# Mutations in a minibinder against an Afonbuvirus peptidase/signaling protein

The target is a peptidase/signaling protein from Afonbuvirus.

Target sequence: MDRNELIDKLKPYFKIQELVCPHCYSKFGETSWQFISTELLSTLYVLRTKIFNKPITINTWKAGGQFSQRGLRCNMCQLVKNKSSIYLSAHCLGKAIDFNVKDLDSNAVNNIVRQNAELFEYPIRLEANTDGWSHCDCYVPYNSKEKIVIFTA

Starting binder sequence: MKEVLNLTDREREAILVGYLAIPSDDNKPFVVIRTEGKIKTEPAISFEGNIPKNAINAFVIKDGKVYKVSVEEALKEAKRLGIPPDKIRIV

Computed backbone of the complex, before any changes:
Amino acid sequence: MDRNELIDKLKPYFKIQELVCPHCYSKFGETSWQFISTELLSTLYVLRTKIFNKPITINTWKAGGQFSQRGLRCNMCQLVKNKSSIYLSAHCLGKAIDFNVKDLDSNAVNNIVRQNAELFEYPIRLEANTDGWSHCDCYVPYNSKEKIVIFTA
Amino acid sequence: MKEVLNLTDREREAILVGYLAIPSDDNKPFVVIRTEGKIKTEPAISFEGNIPKNAINAFVIKDGKVYKVSVEEALKEAKRLGIPPDKIRIV
């Protein structure tokens, strides 16, 4: 599935403001789709449509919610530490999401994802020991032998 | 200039790294000059200053759109739009 097809297939489930910070949205609007990595688009499609098949909560800031840094981040985002140095986190490269799946804690989410490793086109990382959210990113070489790498922040 | 909608992974990363280095977000245009080396970022000193010989192309980012252009075109557009050298990022 090519990149534009992936984006089109994601749009029924996600608006771009759910995937980027308010600063990126203000700057780029719909063009912000171009800055989400292909690996993350593919991974998000699998998570949403093949594994969980129910709403995934990422950012909520435009709807009046408190989450604004669960997708693409820029240097104006509070979690990006320092204006004078480049912080190249997976979030800043459009390769990461933090999310919730209704009625599932982060352990349950991670276990379900691990049990469905074969569905992912790209290797992914899952963050262990999160409380109140799950983290997934594509900060792994495409040719990694491990489909799912567990890490602790 | 024609808007580009099909960026490569390297091009996306270069634009994001350039954007991350800009210290304020005022919705004003900026320029990223992409080089063939490792991803890095530094400001231009002037419109002719520290522009590397190994530059591949440039991007002009304005009005929420990305335009892929030559370095010469990007610098001409930067002058026209009043984009200061510190918003011309070499990546």

All structures and effects on binding described here are computed predictions, not measurements.

## R12L + I22E + K28I + F30Y

Relative to the starting design, R12L + I22E + K28I + F30Y greatly weakens the predicted association. In the binder's first helix, L12 packs against target F35 and S37 but cannot make arginine's hydrogen bond to target T38. Binder loop positions 22 and 28 lose their backbone hydrogen bonds to target N75 and K27, and Y30 only grazes target K27 and F28, where phenylalanine packed. Any of these losses may contribute.

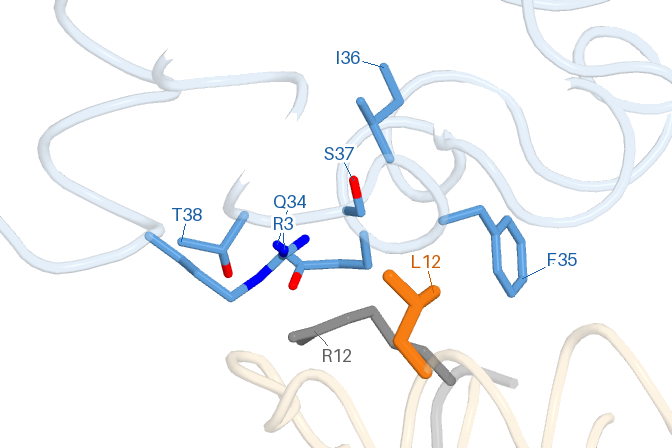
R12L near target R3, F35 and T38, with the old side chain gray, the new one orange and target residues blue. Only one of the repeated predictions is pictured each time, with dashes for its possible hydrogen bonds; the text goes by what most predictions agree on, which may be fewer bonds.

## R12E + D25V + N27D + K28R

Versus the working design, still the starting sequence, R12E + D25V + N27D + K28R is predicted to bind far worse. The candidate reverses the charge at binder position 12, near target R3, and alters the loop facing target K27. It yields no reliable bound structure, so contacts cannot explain the result.

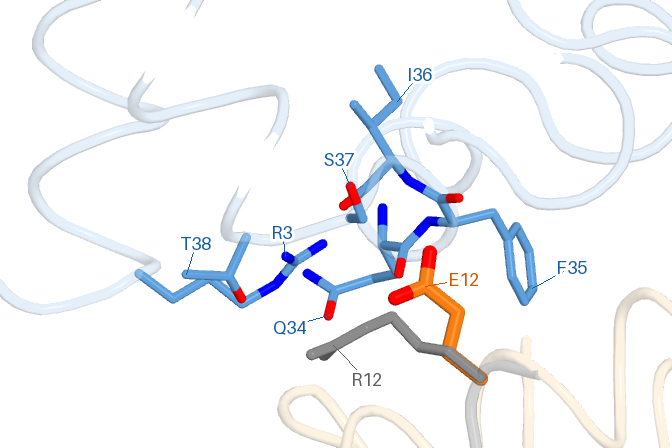
R12E, overlaid on the earlier design's pose, near target R3, Q34 and T38.

## L5Q + R12M

The predicted verdict on L5Q + R12M is destabilizing for binding. Binder M12 lies along target Q34 to S37, removing a like charge near target R3, which now pairs with binder D9. However, the hydrogen bond to target T38 goes, as does the backbone bond from binder position 5 to target Q34. Relieving the apparent repulsion is not enough in this combination.

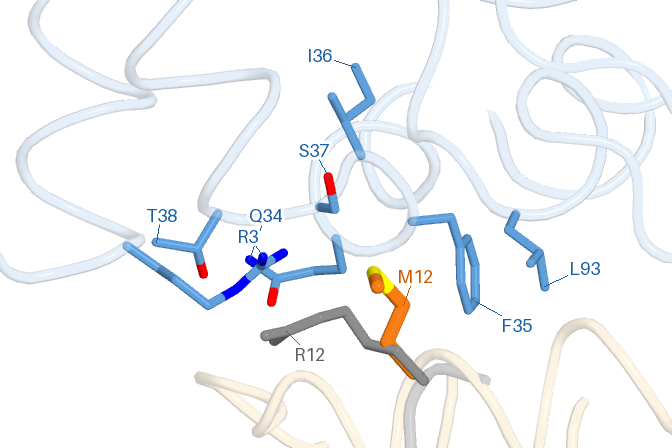
R12M beside target R3 and Q34 through T38.

## A21S + G64K

Relative to the working design, A21S + G64K strengthens the predicted association. Binder S21 packs against target I86 as alanine did. Loop residue K64 keeps the backbone hydrogen bond to target T31 and adds packing on target F28, plausibly through its long aliphatic stem. Binder D25 also gains a salt bridge to target K27, and binder L7 settles against target F35. Both mutations are carried forward.

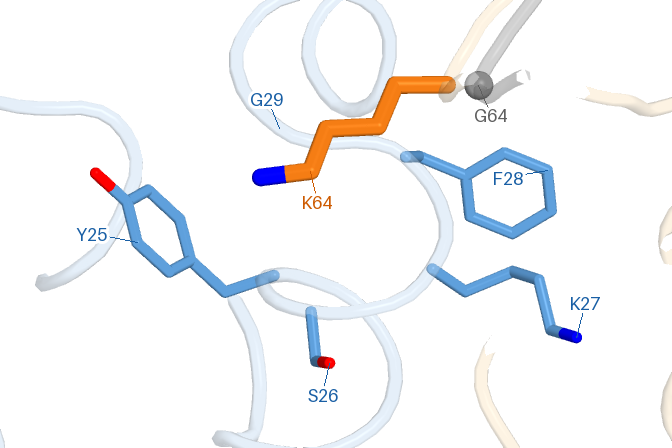
G64K near target K27, F28 and G29.

## Y19F + V66T

Versus the new working design, Y19F + V66T is expected to bind far worse. The helical F19 keeps tyrosine's packing on target K27, F28 and C74 and adds C24, while binder position 66 remains peripheral. Elsewhere, binder L5, L7 and D25 lose their respective contacts with target Q34, F35 and K27. The mutated sites themselves offer little explanation.

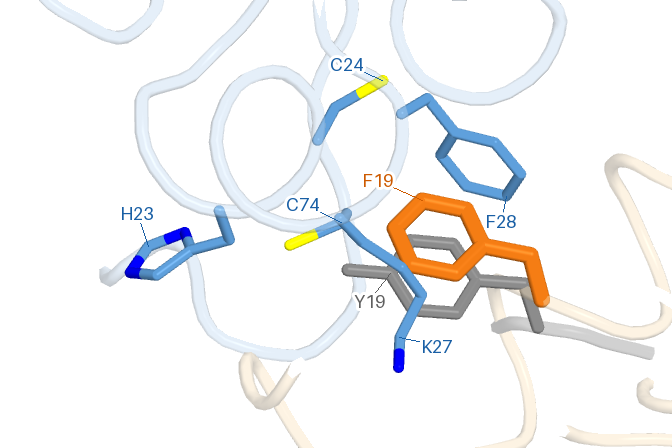
Y19F among target H23, C24, K27, F28 and C74.

## L20E + D25L

The computed effect of L20E + D25L is destabilizing for binding. Binder E20 preserves leucine's contacts but places a charge against target C74 and C92. Binder L25 packs on target H23 and M76 and gives up the salt bridge to target K27. Either the partly buried acid or the lost ion pair could be responsible.

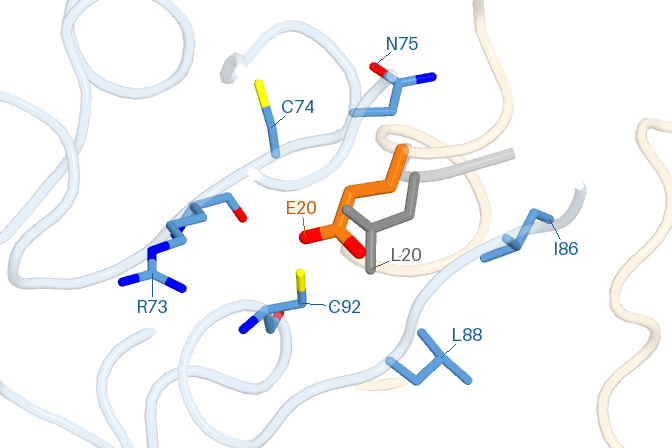
L20E beside target C74, N75 and C92.

## L5M + I15T

Relative to the working design, L5M + I15T sharply weakens the modelled association. Binder M5 retains the backbone bond to target Q34, and the helical T15 still meets target F35, so the contacts alone do not explain the drop. A smaller, more polar threonine may cover that aromatic ring less well.

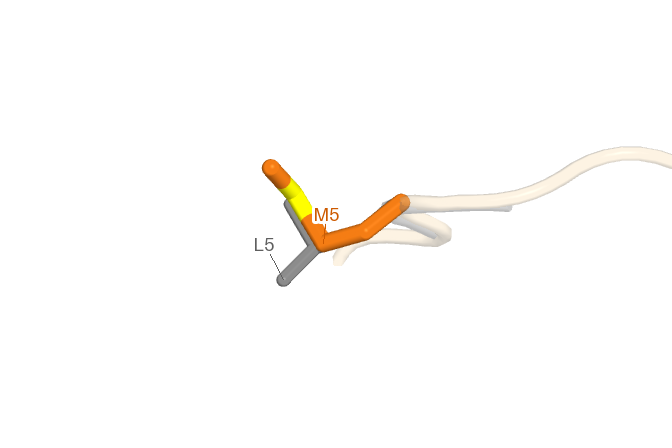
L5M, with no target residue close enough to be drawn.

## Y19W + L20N

Versus the working design, Y19W + L20N is predicted to bind better. The larger ring of binder W19 keeps target K27, F28 and C74 and extends to H23 and C24. Binder N20 gives up packing on target C92 but adds a side-chain hydrogen bond to the backbone of target N75. Broader aromatic coverage beside a satisfied amide plausibly explains the gain, though neither mutation is tested alone. Both join the working design.

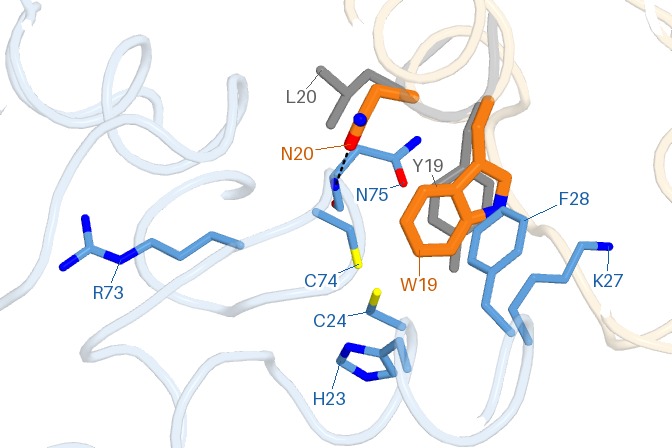
Y19W + L20N near target H23, C24, F28, C74 and N75.

## L7I + E13Y + L16N + D26E

The predicted verdict on L7I + E13Y + L16N + D26E is strongly destabilizing for binding. Binder L16 packs from the first helix into target F35, L72 and L93, whereas the polar N16 only brushes this hydrophobic patch, a likely cost. Binder I7 and Y13 gain packing on target Q34 and L93, and E26 keeps its backbone bond to target K27. The D25 salt bridge disappears.

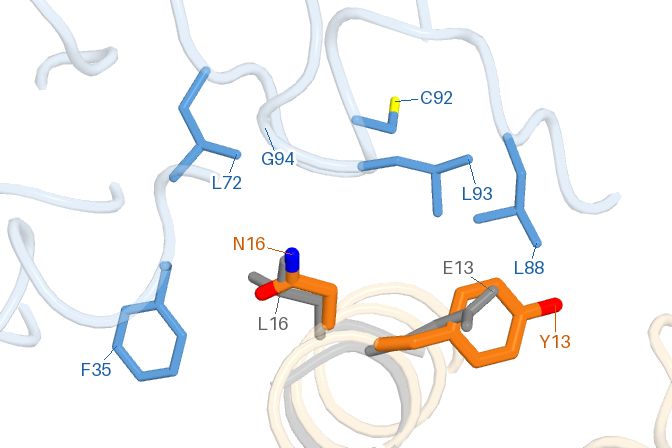
L16N and E13Y near target F35, L72 and L93.

## I15F + N20F + D25Y + N27W

Relative to the working design, I15F + N20F + D25Y + N27W greatly weakens the predicted association. The binder's new rings find some packing, with F15 reaching target F28, F20 target L72 and W27 target M76. Yet polar links to target N75, K27 and S26 vanish, and the binder shifts, drawing L16 off target L72. The added bulk may not fit.

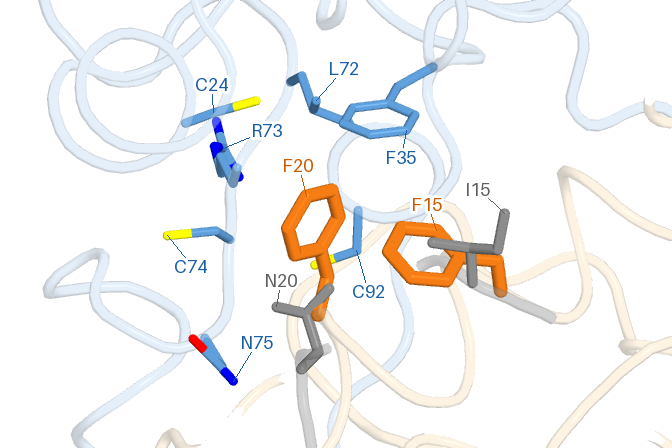
N20F and I15F near target F35, L72, C74 and N75.

## R12K + P23G

Versus the working design, R12K + P23G is expected to bind worse. Binder K12 keeps the positive charge near target R3 but loses the hydrogen bond to target T38. Binder G23 has little direct contact, though neighboring N20 and I22 lose their backbone bonds to target N75, and the D25 salt bridge breaks. Lysine may be a poor substitute for arginine's broader hydrogen-bonding group.

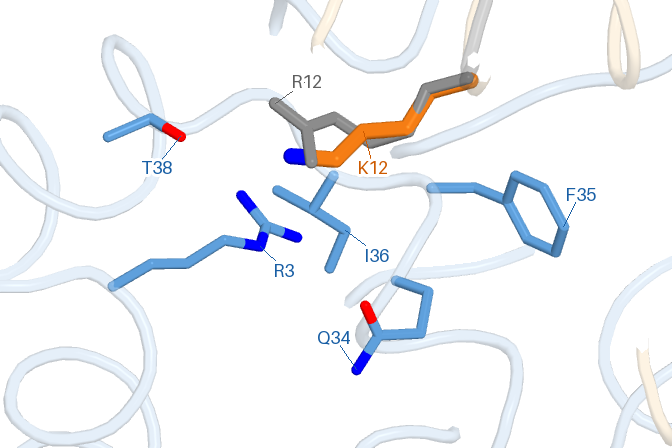
R12K near target R3, Q34, F35 and T38.

## E13R + F30L

The computed effect of E13R + F30L is roughly neutral for binding. Binder position 13 only skims target L93 with either charge. On the first strand, L30 keeps target K27 but loses F28, perhaps offset by new contacts of binder L7 with target F35 and binder P23 with target N75. The working design is unchanged.

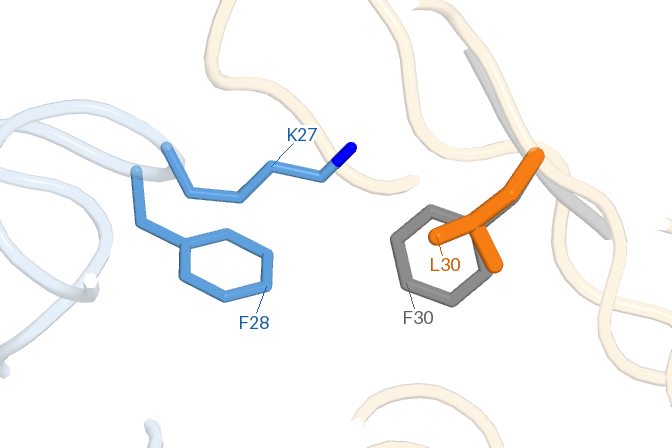
F30L beside target K27 and F28.

## D26K + K64F

Relative to the working design, D26K + K64F weakens the predicted association. Binder F64 keeps lysine's contacts and adds target K27. Binder K26 trades its backbone bond to target K27 for contacts with target C74, N75 and M76, and the adjacent D25 salt bridge is lost. The charge reversal may unsettle this loop.

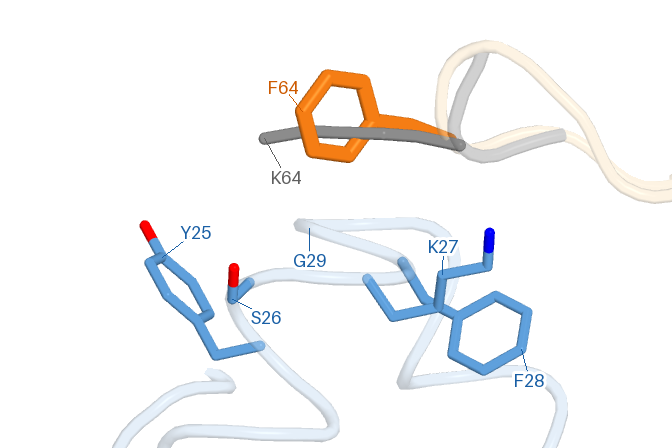
K64F near target K27, F28 and G29.

## N20R + K28D

Versus the working design, N20R + K28D is predicted to bind far worse. The long R20 reaches target V80 and the Y87 backbone, abandoning target C74 and the hydrogen bonds to target N75. Binder D28 loses its backbone bond to target K27, and the D25 salt bridge also goes. Placing an acid near that lysine does not produce an ion pair.

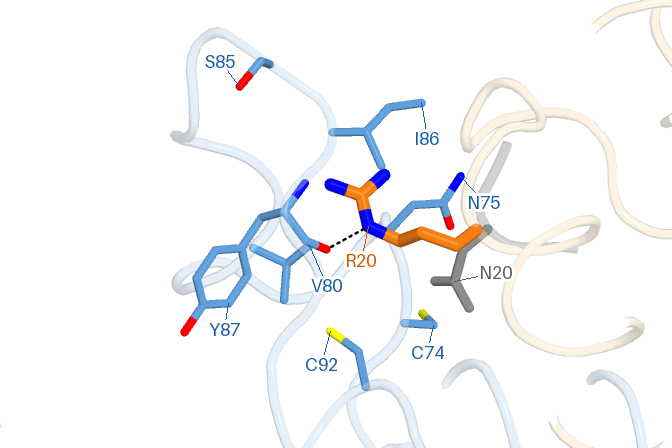
N20R among target C74, N75, V80 and Y87.

## P23G + K64L

The predicted verdict on P23G + K64L is about neutral for binding, and neither mutation is kept. Binder G23 remains marginal, while L64 packs on target K27 and F28 and preserves the backbone bond to target T31. This suggests that packing matters more than charge at position 64. It also points toward R12K as the liability in the earlier pairing with P23G.

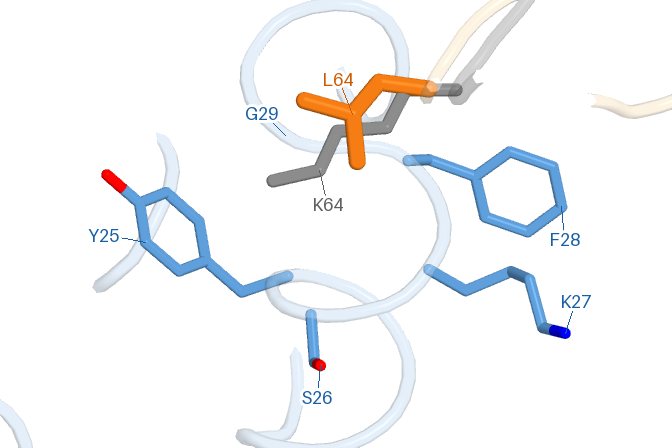
K64L near target K27, F28 and G29.

## L5K + N6L + S21A + T41V

Relative to the working design, L5K + N6L + S21A + T41V strengthens the predicted association. In the binder's N-terminal loop, K5 makes backbone hydrogen bonds to target N4 and Q34, L6 packs on N4 instead of hydrogen bonding to it, and L7 gains backbone bonds to target R3 and Q34. A21 and V41 make only glancing contacts, so a better-seated loop is the likelier explanation, even though binder R12 loses its bond to target T38. All four mutations are kept.

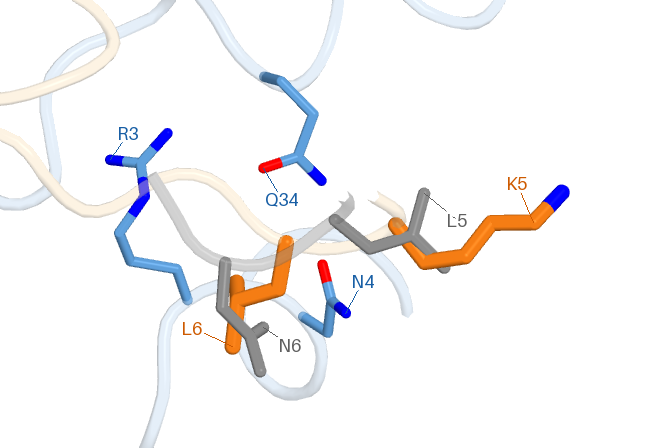
N6L and L5K beside target R3, N4 and Q34.

## Final design and target preferences

That last candidate is the best overall, with a confidently modelled interface and far better predicted binding than the start. It carries L5K + N6L + Y19W + L20N + T41V + G64K, with position 21 back at alanine.

Final binder sequence: MKEVKLLTDREREAILVGWNAIPSDDNKPFVVIRTEGKIKVEPAISFEGNIPKNAINAFVIKDKKVYKVSVEEALKEAKRLGIPPDKIRIV

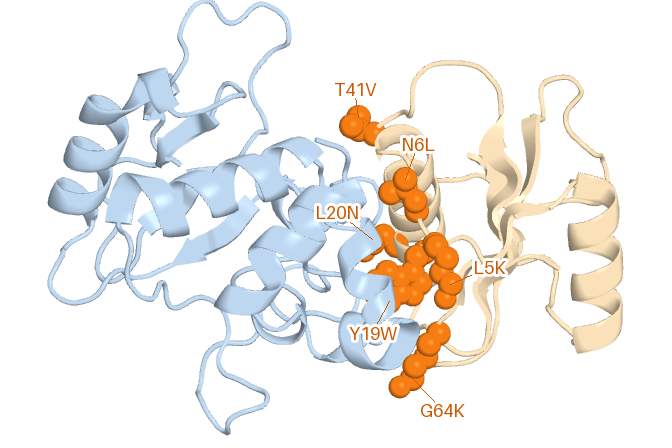
The final complex, with the target pale blue, the binder pale orange and side chains that differ from the start shown as orange spheres.

The predictions favor a binder helix with aliphatic I15 against target F35 and L16 in the target F35, L72 and L93 patch. They favor a large aromatic at binder position 19, spanning target H23, C24, K27, F28 and C74, next to a compact amide at 20 that bonds to the target N75 backbone. Arginine is preferred at binder position 12 despite nearby positive charge, although its bond to target T38 appears dispensable.

Around that helix, the predictions favor an acid at binder position 25 for target K27, a side chain that can pack on target F28 at 64, and backbone hydrogen bonds from the binder's loops to target R3, N4, K27, Q34 and N75. Because mutations are always combined, the cautions are inferences: avoid polar residues at binder positions 15 and 16, charged or bulky ones at 20, and loop changes that separate binder D25 from target K27.